The target was protein Thf1 from Parasynechococcus marenigrum.

Target sequence: MAERHTIADSKRAFHQAFPHVIAPLYRRIADELLVELHLLSHQATFQANSLFAVGLKTVFERFTQGYRPMEHPAALLSALCSSNGFDDEQLKQAAQHCLQDAEGHSDDAFQSWLKEQSLSDGAHYSRLMAVGLLALLEASSDESDASSLRQRAVKLSVDLGLPAERVEKDLTVFSSNSERMEQAVELMQETLAADRRKKEKRLAEAAESTAG

Starting minibinder sequence: HNFIAEVRKPGLSVDDLFKIFFRILKELVKNFKKHGVDPETAEDIFNIHLARFMEKDARGDEKAIRNHMIKLAEYIQKYANAPSVDLEEVKSIS

Modelled complex:
Amino acid sequence: MAERHTIADSKRAFHQAFPHVIAPLYRRIADELLVELHLLSHQATFQANSLFAVGLKTVFERFTQGYRPMEHPAALLSALCSSNGFDDEQLKQAAQHCLQDAEGHSDDAFQSWLKEQSLSDGAHYSRLMAVGLLALLEASSDESDASSLRQRAVKLSVDLGLPAERVEKDLTVFSSNSERMEQAVELMQETLAADRRKKEKRLAEAAESTAG
Amino acid sequence: HNFIAEVRKPGLSVDDLFKIFFRILKELVKNFKKHGVDPETAEDIFNIHLARFMEKDARGDEKAIRNHMIKLAEYIQKYANAPSVDLEEVKSIS
Repeated sequence: MAERHTIADSKRAFHQAFPHVIAPLYRRIADELLVELHLLSHQATFQANSLFAVGLKTVFERFTQGYRPMEHPAALLSALCSSNGFDDEQLKQAAQHCLQDAEGHSDDAFQSWLKEQSLSDGAHYSRLMAVGLLALLEASSDESDASSLRQRAVKLSVDLGLPAERVEKDLTVFSSNSERMEQAVELMQETLAADRRKKEKRLAEAAESTAG
Repeated sequence: HNFIAEVRKPGLSVDDLFKIFFRILKELVKNFKKHGVDPETAEDIFNIHLARFMEKDARGDEKAIRNHMIKLAEYIQKYANAPSVDLEEVKSIS
């Protein structure tokens, strides 16, 4: 009988591949993606397409902003993928290629190109596909208004075989959480920069006193 | 400064609450520095409370956000002029 990979197996494999403490700010996204990738790996009709690859890259990058040490995010994503049977390098390359292709299209040509990327009939939907669609629209458009881009993504989801009502809900949650995370990281970095400047000032003053 | 009064104002959005929350965290860190708390410890506590805010926001629990912020503000008032701070107490606020 073939082995069945449980969530406990995925968690063990993950912790073996990434044996580091994850700071509180980043634990939620690591836990969510670990479980999410596990569940997707068990969906018979799920296919890790270009929308999924772009979505995974986008979500991971947005919710690991400011991560320290800076070399850990690559290992973290690799561990999340490998613990659930996904090839992180293949997904990264697919996402990069897809985003580069999107940048080569005008708004009208982009919609035509995107329809060629439609999800197969009966394929399992993932919220990461919705995020991928939004990210591709951002890459192909001069439009910076998040609500406008989200509305365009929902409209296009019908043509792509995605459940538009679920896409709308998933993108609303993603946009809200992404905006808050960006704000949180920015404010955290301002605090660290202030402490660094104060430390540098005190070290310089101490050096002048000793030298004098 | 009376953060409790600010948090209790009617009609505040979560964005408004987040701006007040960040000021509360900056004041908390300032209080820790005044009491000689190690900078890395102060930063860890800052990150703990930021993550707790983010979790409550993600589930839409505005009441929990306000309660968390009020407890932090009360902690700041309690320890503003105390001879030392209680780090386990502040870590337990959720």

All structures and effects were computed rather than measured, and rest on a model's assessment of the predicted interface.

## Mutant V14E/L50I/D57R

V14E/L50I/D57R was predicted to be severely damaging, and the starting design remained the template. In that design, binder D57 formed a salt bridge with target R180, V14 grazed the same arginine, and L50 lay against target L25 and A184. The mutant could not be placed reliably. Repulsion between the new arginine and target R180 was a plausible cause, although the three changes were not separated.

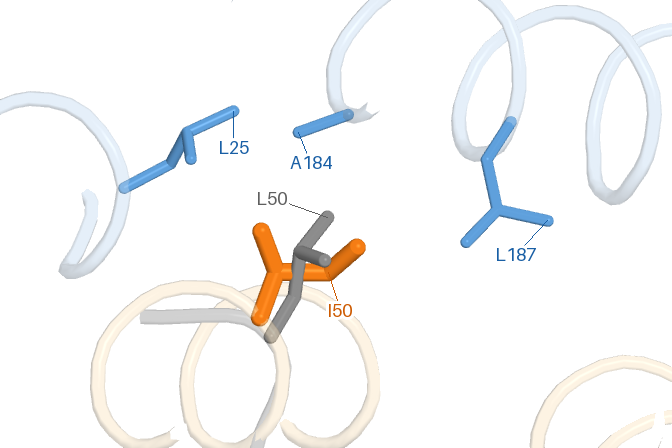
Binder change L50I, with the old side chain in gray, the new one in orange, and target L25, A184 and L187 in blue. Only one of the repeated predictions is pictured each time, with dashes for its possible hydrogen bonds; the discussion ignores those that don't recur across predictions.

## Mutant F46L

By the model, F46L was more likely to bind, and it became the template. The phenylalanine, on binder helix 3, had rested on target M188, whereas the leucine met target L187 and T191. Binder L25 and K26 also gained contact with target L187, and binder P39 with target D195, while binder F18, L50 and M54 gave up some packing. The smaller side chain may have let helices 2 and 3 settle more closely on this helical stretch of the target.

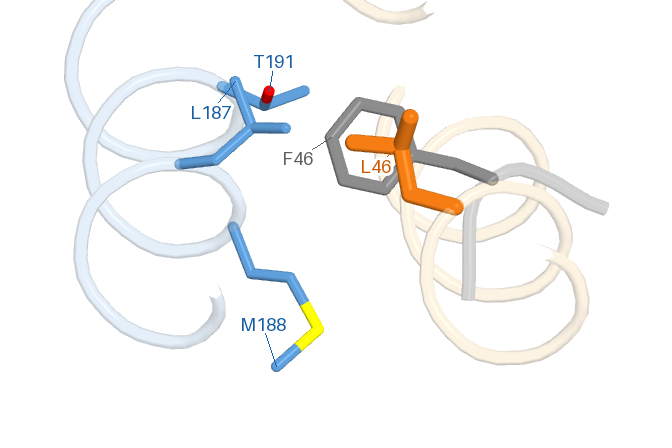
Binder change F46L beside target L187, M188 and T191.

## Mutant F18E/M54Y/E55W

The combination F18E/M54Y/E55W was predicted to be advantageous and was carried forward. Binder F18 had touched target Q183; E18 instead formed a salt bridge with target R180, which lost its pairing with binder D15. Y54 kept the methionine's packing against target L25 and R180 and added a hydrogen bond to the R180 backbone. E55 had skimmed target R28, and W55 found no steady partner. Elsewhere, binder F22 reached target A184 and binder D44 paired with target R68. No single change could be credited.

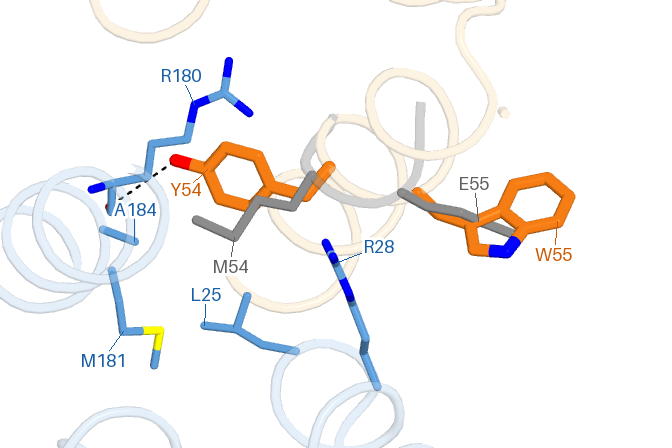
Binder changes M54Y and E55W with target L25, R28, R180, M181 and A184.

## Mutant F22T/N47F/Y54D

F22T/N47F/Y54D was far less likely to bind, by the model, and was set aside. In the template, binder F22 covered target Q183, A184 and L187, N47 hydrogen-bonded to the backbone of target L25, and Y54 spanned target L25 and R180. No dependable complex emerged for the mutant. Losing both aromatic rings and the hydrogen-bonding amide probably removed too much of the interface at once.

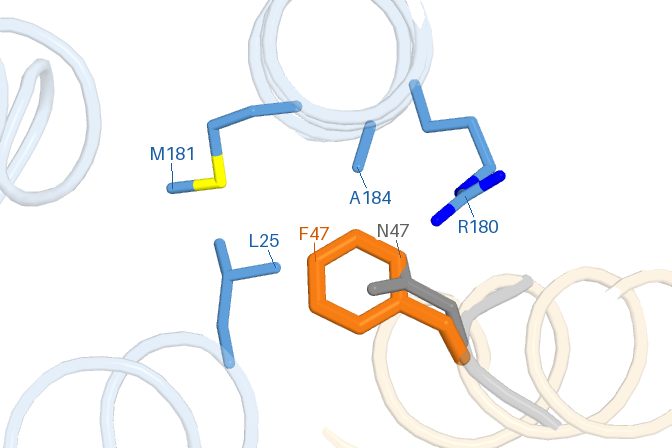
Binder change N47F, with the old binder laid onto the new pose, near target L25, R180, M181 and A184.

## Mutant K26I/E40Q

The model judged K26I/E40Q highly damaging, so the template was retained. Binder K26 had leaned on target L187, and E40 had held target R68 through packing, a salt bridge and a backbone hydrogen bond. The mutant's position on the target was uncertain. Neutralizing E40 may have weakened the attraction to R68, but the shorter, branched isoleucine could also have contributed.

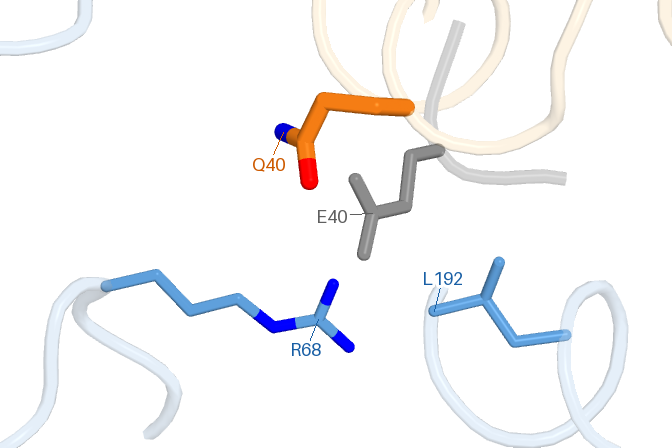
Binder change E40Q with target R68 and L192.

## Mutant L25M/K26W

L25M/K26W was predicted to be slightly damaging and was not kept. Both binder positions stayed against target L187, and the tryptophan extended to target E190. Binder L50 gained packing with target L25 and L187, while binder P39 lost touch with target D195. These contacts did not clearly explain the small decline.

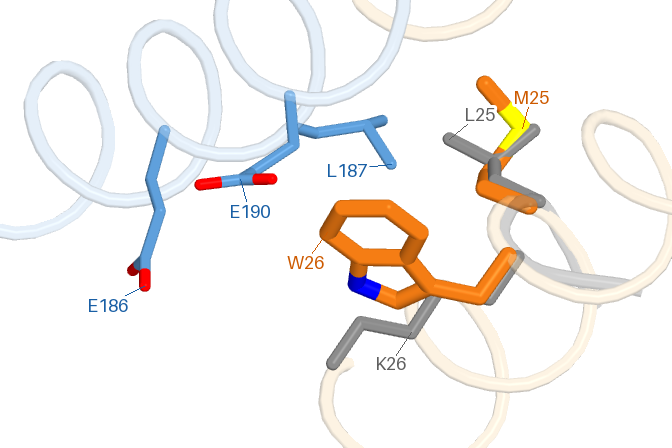
Binder changes K26W and L25M alongside target E186, L187 and E190.

## Mutant P39G/E43V

With P39G/E43V, binding became more likely by the model, and both changes entered the template. Binder P39 had packed against target D195, whereas G39 made a backbone hydrogen bond to it; glycine has the backbone NH that proline lacks. V43 surrendered the glutamate's salt bridge with target R68, kept contact with target M188 and L192, and added T191, which binder L46 no longer touched. A compact hydrophobic residue plausibly suited this largely nonpolar patch, although neither change was tested alone.

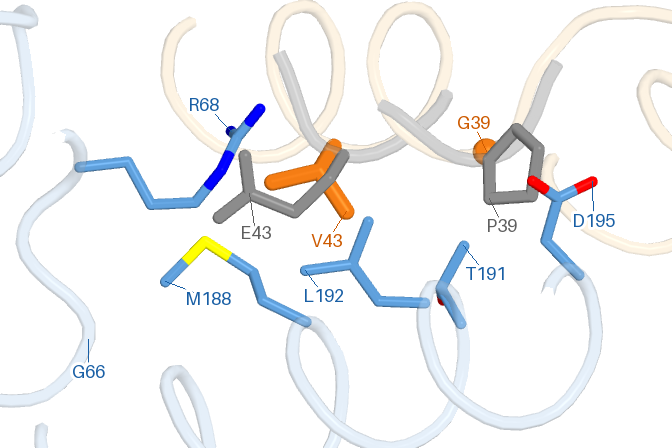
Binder changes E43V and P39G with target R68, M188, T191, L192 and D195.

## Mutant E40Y/N47M

The prediction for E40Y/N47M was one of severe damage, and the template stood. The changes removed the salt bridge from binder E40 to target R68 and the amide with which N47 could bond to the backbone of target L25. No convincing arrangement replaced them. Both positions had also been altered in earlier damaging mutants, which suggested, without isolating either, that these polar contacts helped to orient the binder.

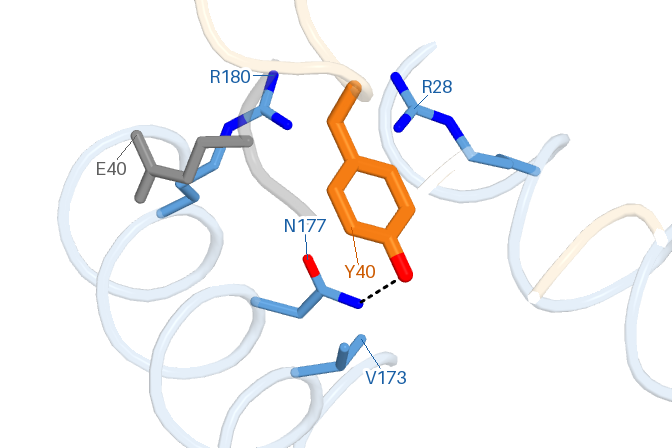
Binder change E40Y, with the old binder superimposed on the new pose, and target R28, V173, N177 and R180.

## Mutant E18Q

E18Q was predicted to be tolerated, with no real gain, and was not adopted. The binder glutamine still lay against target R180, but exchanged the salt bridge for hydrogen bonds to target R180 and Q183. A negative charge therefore appeared dispensable at this position.

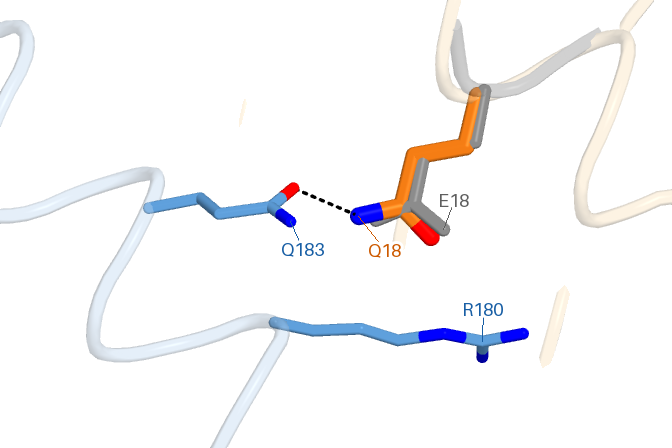
Binder change E18Q next to target R180 and Q183.

## Mutant L50I/Y54F

A slight advantage was predicted for L50I/Y54F, which became the template. Binder I50 retained contact with target L25 and A184 but not M188. F54 packed against target L25 and R180 as the tyrosine had, without the hydrogen bond, implying that the ring mattered more than its hydroxyl. Binder F22 and K26 also lost contact with target L187, so the contacts left the gain unexplained. The result did make L50I a less likely culprit in V14E/L50I/D57R.

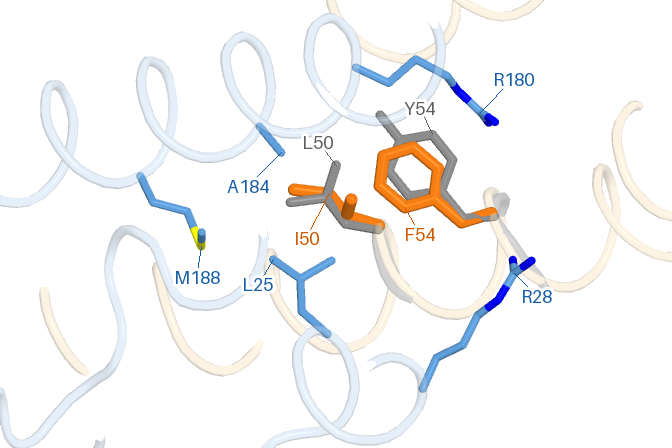
Binder changes Y54F and L50I among target L25, R28, R180, A184 and M188.

## Mutant E18W/I48V

By the model, E18W/I48V was about as likely to bind as the template, which was retained. Binder W18 rested on target R180 and hydrogen-bonded to target Q183, while binder D15 regained its salt bridge with R180, perhaps compensating for the lost glutamate. V48, like the isoleucine, only brushed target P24. Binder F22 shifted from target A184 to L187, where binder K26 also gained contact and binder L25 lost it.

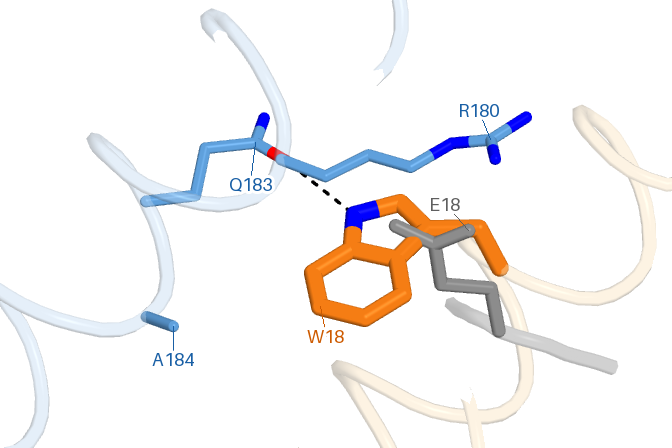
Binder change E18W with target R180, Q183 and A184.

## Mutant K33Q/A42I/F53M

K33Q/A42I/F53M was predicted to be strongly damaging and was discarded. Binder K33 had made a backbone hydrogen bond to target K198, while A42 and F53 had only marginal contact with target T191 and R180, respectively. The model gave no trustworthy placement, and the old contacts explained little. The changes at 42 and 53 might have disturbed the binder's own helix packing.

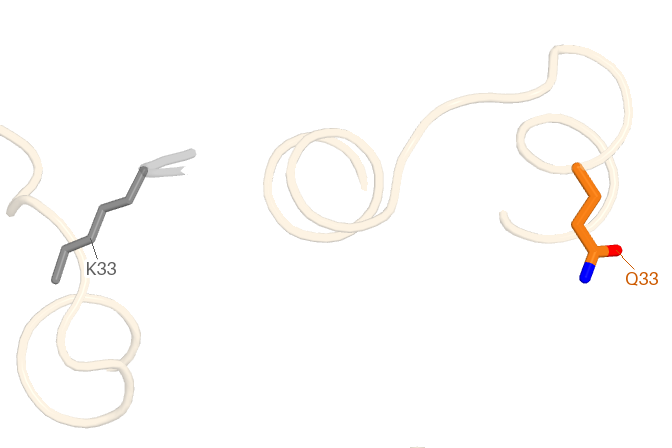
Binder change K33Q, with the old binder laid onto the new pose and no target residue near enough to draw.

## Mutant E18D/G39K/N47F

E18D/G39K/N47F made binding much less likely, by the model, and the template was unchanged. Binder E18 had paired with target R180, G39 had bonded through its backbone to target D195, and N47 to the backbone of target L25. The mutant's contacts could not be assigned with confidence. Since position 18 had accepted quite different residues, suspicion fell more on the added bulk at 39 or the lost amide at 47.

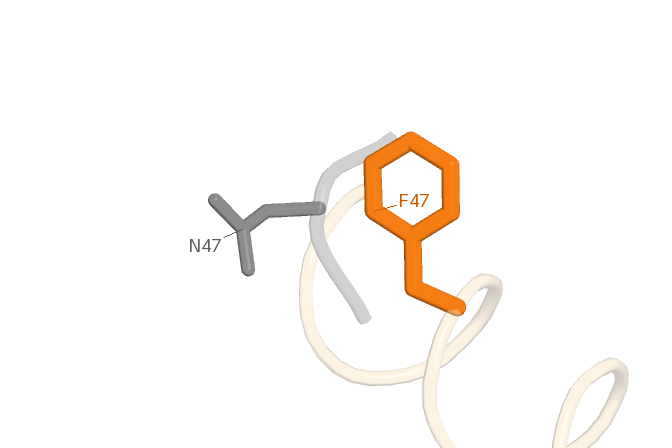
Binder change N47F, with the old binder overlaid on the new pose and no target residue within drawing distance.

## Mutant A58K

The model treated A58K as tolerated but without benefit, and it was not carried forward. Binder A58 had scarcely reached target R28. The lysine formed a salt bridge with target E32 but brought its positive charge close to R28, so attraction and repulsion may have cancelled. New packing of binder K26 against target L187, and of W55 against target R28, brought no net gain.

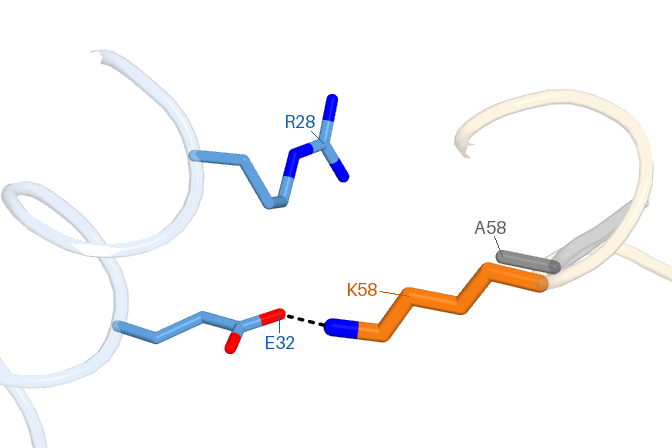
Binder change A58K with target R28 and E32.

## The resulting design

The best design carried F18E/P39G/E43V/F46L/L50I/M54F/E55W. By the model, it was far more likely to bind than the starting design, and its interface was predicted with confidence.

Final sequence: HNFIAEVRKPGLSVDDLEKIFFRILKELVKNFKKHGVDGETAVDILNIHIARFFWKDARGDEKAIRNHMIKLAEYIQKYANAPSVDLEEVKSIS

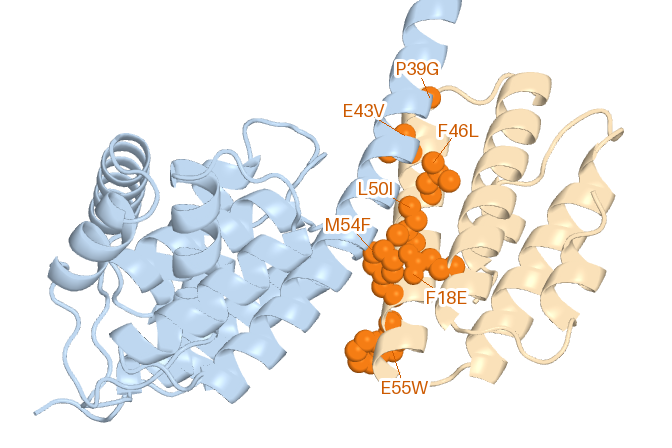
The whole final complex, with the target in pale blue, the binder in pale orange, and side chains that differ from the start as orange spheres.

The predictions favored a hydrophobic face built from binder helices 2 and 3. Aliphatic residues at binder positions 25, 29, 43 and 46 covered target L187, M188, T191 and L192, with leucine preferred to phenylalanine at 46. Binder F22 lay on target Q183 and A184, while binder I50, A51 and F54 together covered target P24, L25, R180 and A184.

Around this face, the favored designs placed acids opposite the target's arginines: binder E40 and D44 for R68, and D57 for R180. Hydrogen bonds ran from binder N47 to the backbone of target L25, and from the backbones of binder G39 and K33 to target D195 and K198. Binder position 18 accepted glutamate, glutamine or tryptophan, and the peripheral positions 48 and 58 tolerated the changes tried. The predictions argued against reversing the binder's charge at 57, removing the acid at 40, placing a hydrophobic residue at 47 or lysine at 39, putting small polar residues at 22 and 54, or introducing K33Q/A42I/F53M, although each of these cautions came from changes made in combination.